The target was protein ImpC from Escherichia coli.

Target sequence: MIRIEILFDRQSTKNLKSGTLQALQNEIEQRLKPHYPEIWLRIDQGSAPSVSVTGARNDKDKERILSLLEEIWQDDSWLPAA

Starting minibinder: QDFTINLPYNMTEEELEEYIEIIEEELKNASGEAYIEYRLIYGFATFLLREKRREREAAKKKKKSQ

Structure prediction before any mutation:
Amino acid sequence: MIRIEILFDRQSTKNLKSGTLQALQNEIEQRLKPHYPEIWLRIDQGSAPSVSVTGARNDKDKERILSLLEEIWQDDSWLPAA
Amino acid sequence: QDFTINLPYNMTEEELEEYIEIIEEELKNASGEAYIEYRLIYGFATFLLREKRREREAAKKKKKSQ
Repeated sequence: MIRIEILFDRQSTKNLKSGTLQALQNEIEQRLKPHYPEIWLRIDQGSAPSVSVTGARNDKDKERILSLLEEIWQDDSWLPAA
Repeated sequence: QDFTINLPYNMTEEELEEYIEIIEEELKNASGEAYIEYRLIYGFATFLLREKRREREAAKKKKKSQ
């Protein structure tokens, strides 16, 4: 089971558009579930911004997950509209 | 095979811009696992920067539309 945890510090999340964290969760799930239907994903607040990826079975799965995260962060089409 | 990256908290927009420039330099020299970690740091940091800029622009628009 692949586990992905993305934390934002309180300062970073304070002024995010309502629904941004939910939209991020939805986007990651949509991109990953076709390949990893049993992913565990948590997006939440923590003391500092962090990303943790655990449970990948091999380095190729890990690379794929990281590449998809990069694509999501580079692409702002999934963000809530202003 | 597991990994975790952490970014500094409470950076201003300018501090984050400088941090990203440092990460860009680190990427030029990185290989293996370090490269993967710096790619992820870079992606997350640039996302945070764009969100800080969006917040600033939205605040400006609110002032004008009052």

All structures and outcomes here were predicted by computation, and none was measured.

## Candidate 1

For Q1→Y, R39→H and E55→Y, predicted binding was essentially unchanged from the starting design. Y1 gained a backbone hydrogen bond to target A56, while helix residue H39 traded arginine's salt bridges with target E63 and E70 for a hydrogen bond to E70. Y55 stayed against target N15. Gains and losses may have cancelled, and the starting sequence remained the working design.

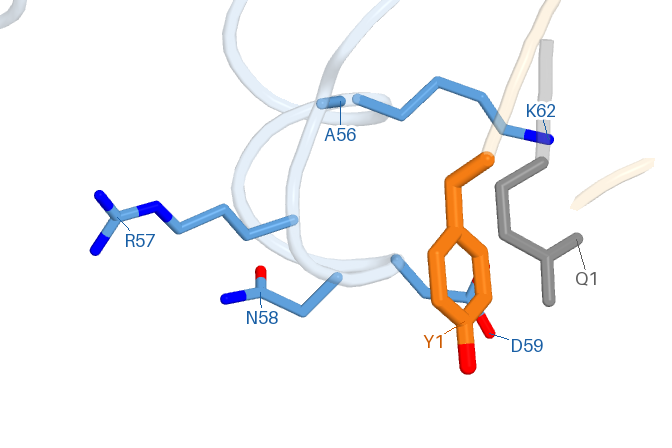
Q1→Y near target A56, R57, N58 and D59, with the old side chain gray, the new one orange and target residues blue. In every panel, a dashed line is a polar contact in that particular model; the text goes by what most predictions agree on, which may be fewer bonds.

## Candidate 2

With G43→A on the binder, computed affinity increased. Glycine, in the second helix, had only grazed target W73, whereas alanine rested against target E70. The added methyl probably filled a small gap, and alanine also generally suits a helix better. The replacement entered the working design.

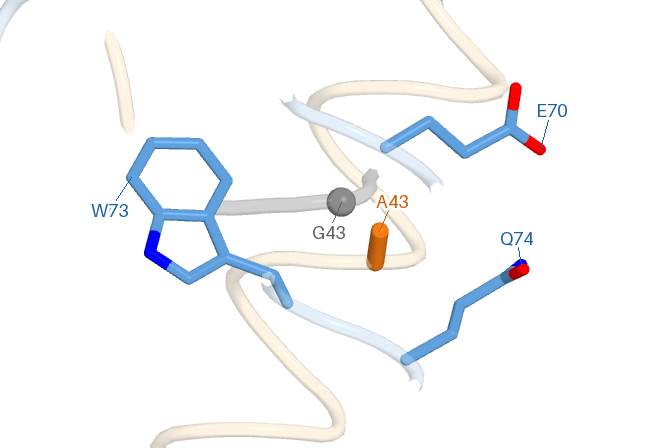
G43→A beside target E70, W73 and Q74.

## Candidate 3

For D2→N, I5→V and I36→F, modelled binding was lower. On the binder's strand, V5 no longer reached target L66, and nearby N2 lost a hydrogen bond to the target's G55 backbone. F36 spread further along the target helix, adding D59 and K62, but that wider contact apparently did not compensate. None was kept.

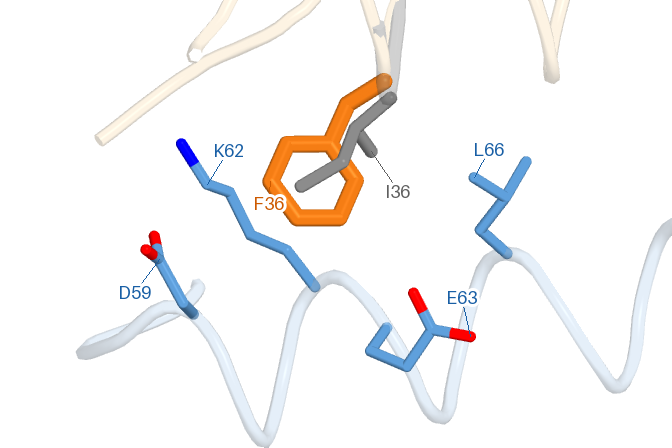
I36→F with target D59, K62, E63 and L66, the old binder overlaid on the new pose.

## Candidate 4

Introducing D2→H, I5→T and Y9→L lowered predicted affinity. The hydrogen bond from position 2 to target G55 again disappeared, and the smaller, polar T5 kept its backbone pairing with target V51 but lost L66. In the binder's loop, L9 touched target S47 and A48, giving up D9 and P49. The set was dropped.

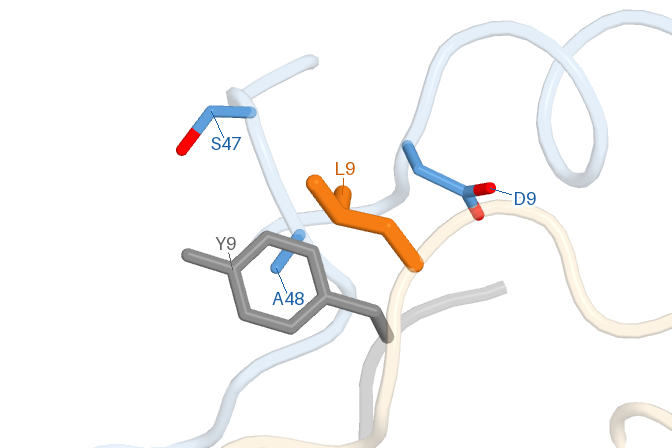
Y9→L near target D9, S47 and A48, with the old binder superimposed.

## Candidate 5

With Y9→E, F44→Q and R50→S, computed binding deteriorated sharply. F44 had nestled against target F8 and W73, but glutamine only skimmed the surface. S50 lost arginine's hydrogen bond to the target's W73 backbone and its salt bridge with D76, and E9 retained only target A48. Lost aromatic packing was a plausible cause, though not an isolated one. The working design stood.

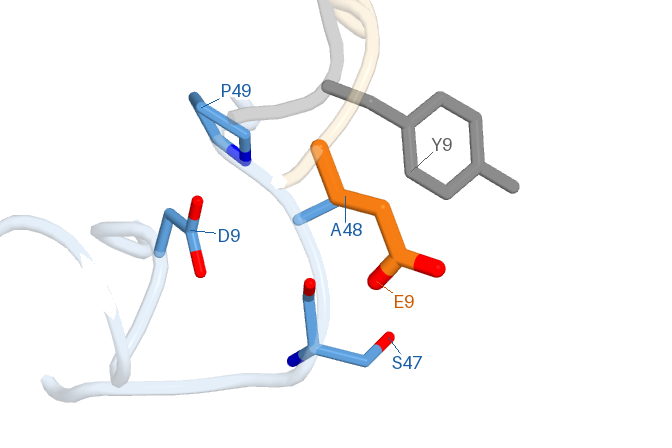
Y9→E near target D9, A48 and P49, with the old binder superimposed.

## Candidate 6

With R50→K alone, predicted affinity decreased slightly. Lysine hydrogen-bonded to the backbone of target Q74 instead of W73, and both position 50 and binder R54 lost salt bridges with target D76. Weaker charge pairing may explain the dip, and arginine stayed.

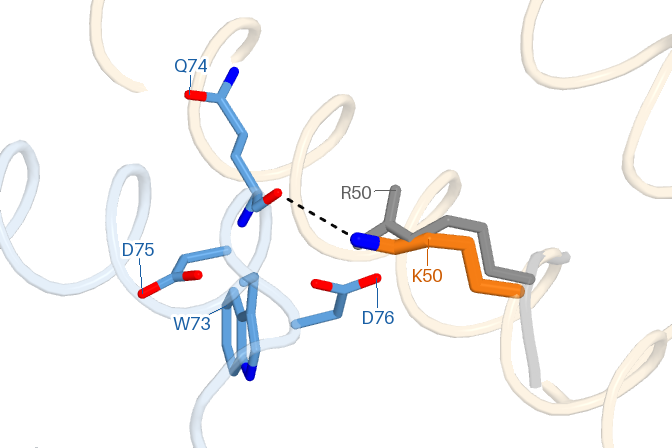
R50→K beside target W73, Q74 and D76.

## Candidate 7

For F3→Y, R50→T and E55→Y, modelled binding was slightly lower. Y3 kept its backbone bond to target V53 but stopped packing against it, and the short T50 lost the links to target W73 and D76. Y55 found target K17, T20 and A82, perhaps offsetting some of the loss. These were not adopted.

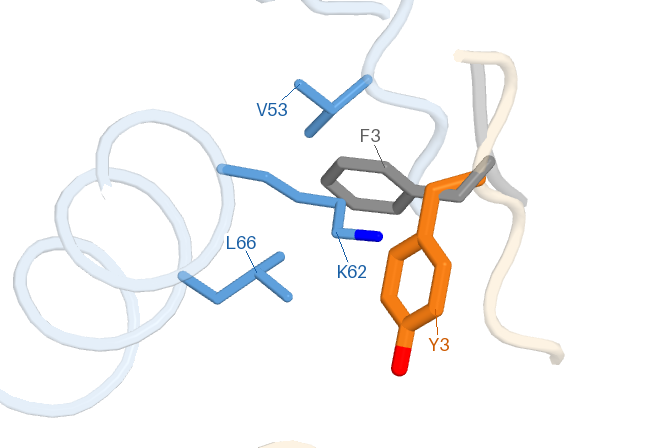
F3→Y among target V53, K62 and L66.

## Candidate 8

Introducing N6→T, Y9→P and E51→L raised expected affinity. T6 settled against target S50, which asparagine had hardly reached. P9 kept only target A48, and L51 met the same target leucines as glutamate had, L16 and L79. Threonine favors strands, proline can stiffen a loop, and leucine suits nonpolar neighbors, so any of them could have helped. All three were carried forward.

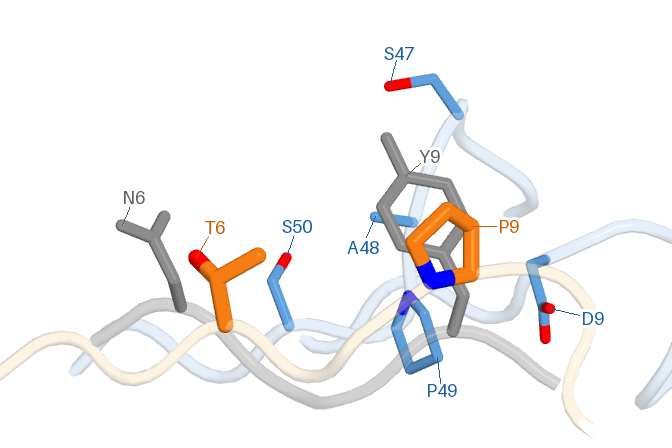
Y9→P and N6→T near target A48, P49 and S50, with the old binder superimposed.

## Candidate 9

With F3→I, N10→M and R39→K, predicted binding deteriorated relative to the working design. I3 kept phenylalanine's partners, and M10 added target S12. K39 held the salt bridge with target E70 but lost E63 and L66. Arginine's broader charged group may span the two glutamates better, although this was not tested alone. The set was discarded.

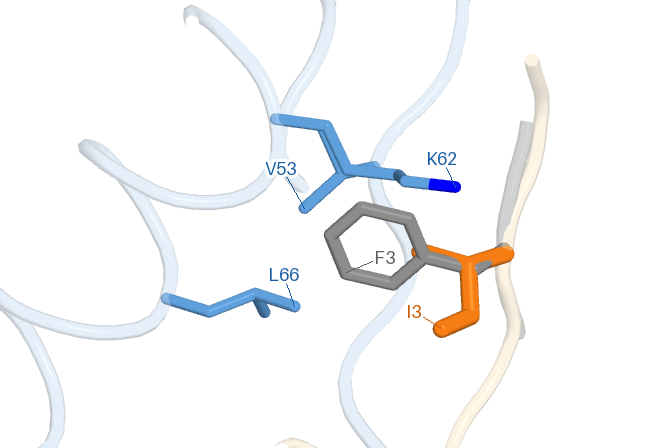
F3→I among target V53, K62 and L66.

## Candidate 10

With D2→N, F3→M and R50→K on the binder, computed affinity increased. M3 retained target V53 and K62 and added I65 and L66, suggesting that a flexible chain fitted well between the target's strand and helix. N2 lost the bond to target G55, while K50 this time formed a salt bridge with target D76. The credit could not be assigned to one replacement, and all three joined the working design.

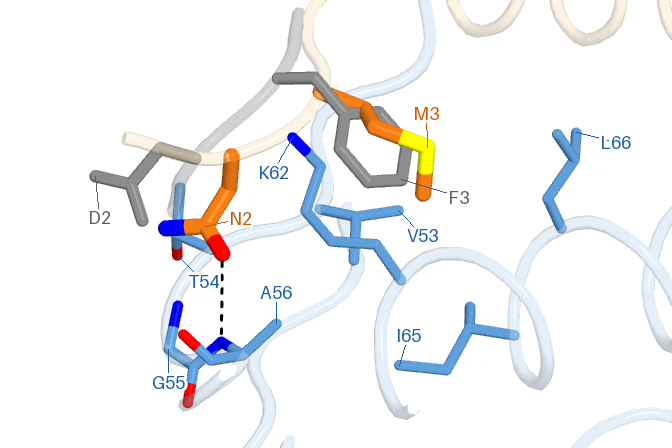
F3→M and D2→N near target V53, T54, K62, I65 and L66.

## Candidate 11

For N2→V, R39→F and F47→E, predicted binding was far lower. The binder could not be placed reliably, so its new contacts were unknown. F47 had lain against target F8, W73, W78 and L79, a nonpolar patch likely to reject glutamate, and phenylalanine could not replace the salt bridges of binder R39. Nothing was retained.

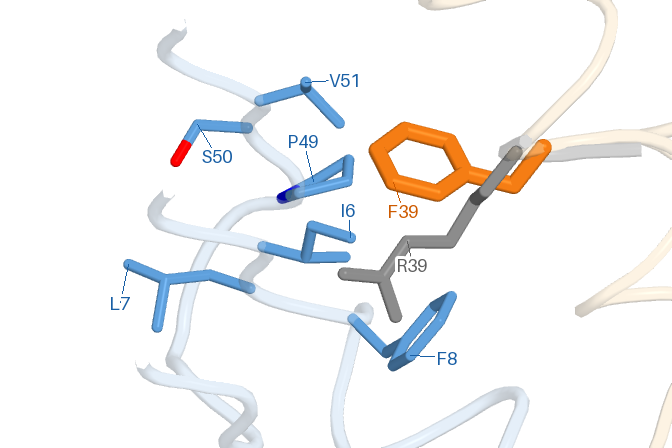
R39→F with target I6, F8, P49 and V51, the old binder overlaid on the uncertain new pose.

## Candidate 12

Introducing I5→T, T6→S and K50→R lowered modelled affinity. T5 kept its backbone bond to target V51 but lost the packing against it. S6 still touched target S50, and R50 kept target W73 and D76 while adding Q74. That made position 5 a reasonable suspect, without proving it. The working design was unchanged.

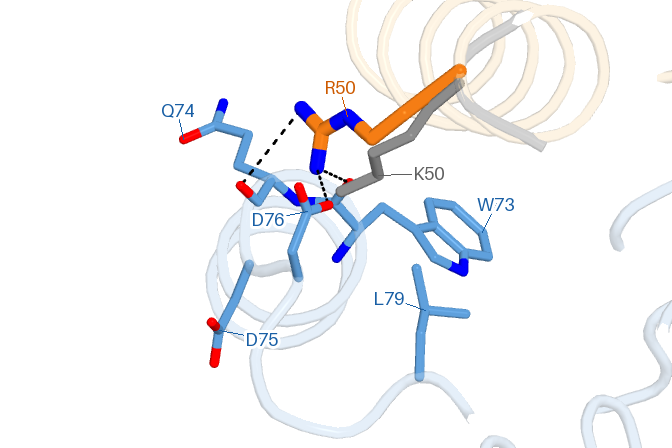
K50→R beside target W73, Q74 and D76.

## Candidate 13

With L40→W, predicted binding deteriorated greatly. Leucine had fitted from the binder's helix against target V51, L66 and W73. Tryptophan lost W73 and reached target V53 and L69, while binder M3 lost its packing on target V53, K62 and L66. The large ring seemingly crowded out the methionine, and leucine stayed.

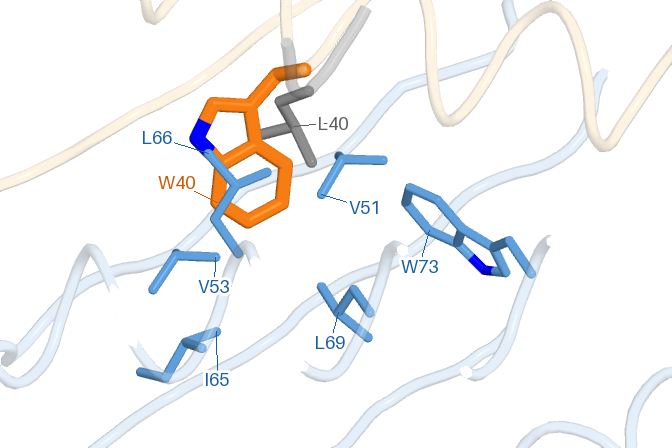
L40→W among target V51, V53, L66, L69 and W73.

## Candidate 14

With F44→M, computed affinity roughly matched the working design. Methionine lost target I6 but still covered F8, P49, S50, V51 and W73. A sizeable nonpolar side chain thus appeared sufficient, even without a ring. With no clear gain, F44 was kept.

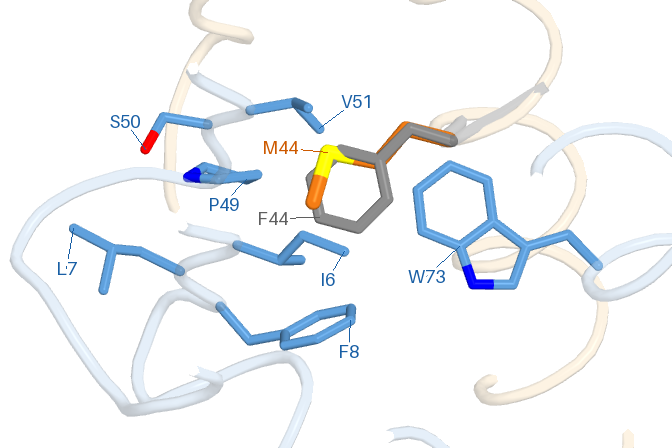
F44→M among target I6, F8, P49, V51 and W73.

## Candidate 15

For N2→D, modelled binding was steady. Aspartate stayed against target T54 and added hydrogen bonds to target G55, A56 and K62. The contacts did not explain why these brought no benefit, but the result suggested that position 2 had contributed little in candidate 10. N2 remained.

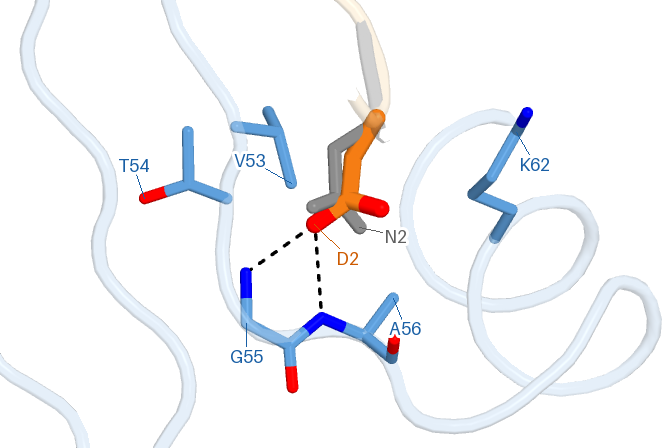
N2→D near target T54, G55, A56 and K62.

## Candidate 16

Introducing T4→I left predicted affinity about the same. This strand position exchanged a hydrogen bond with target S52 for packing against it, apparently an even trade. T4 was retained.

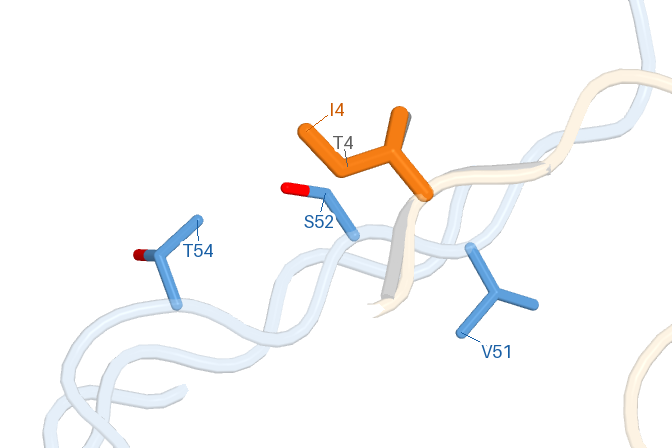
T4→I beside target V51, S52 and T54.

## What the predictions favored

The best design was candidate 10: QNMTITLPPNMTEEELEEYIEIIEEELKNASGEAYIEYRLIYAFATFLLKLKRREREAAKKKKKSQ

It carried D2→N, F3→M, N6→T, Y9→P, G43→A, R50→K and E51→L. Its predicted binding was far better than the starting design's, and its interface was modelled with confidence.

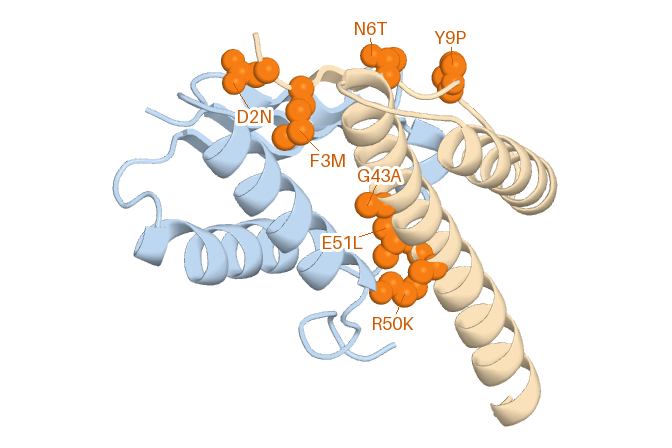
The final complex, with the target pale blue, the binder pale orange and changed side chains as orange spheres.

The predictions favored a binder whose backbone at positions 3, 5 and 7 paired with target V53, V51 and P49. Methionine at 3 and isoleucine at 5 added nonpolar packing, and every set that shrank position 5 fared worse. Threonine at 6, proline at 9 and leucine at 51 helped as a group, while positions 2 and 4 tolerated the single replacements tried.

On the binder's helix, the preferred face was nonpolar and closely sized: leucine at 40, alanine at 43, phenylalanine or methionine at 44, and phenylalanine at 47, all gathered around target W73. Positive charges flanked it, with arginine at 39 meeting target E63 and E70, and lysine or arginine at 50 meeting target D76.

The predictions argued against tryptophan's bulk at binder position 40. Less directly, because those replacements came in groups, they also argued against polar or charged side chains at 44 and 47 and against short, neutral ones at 50.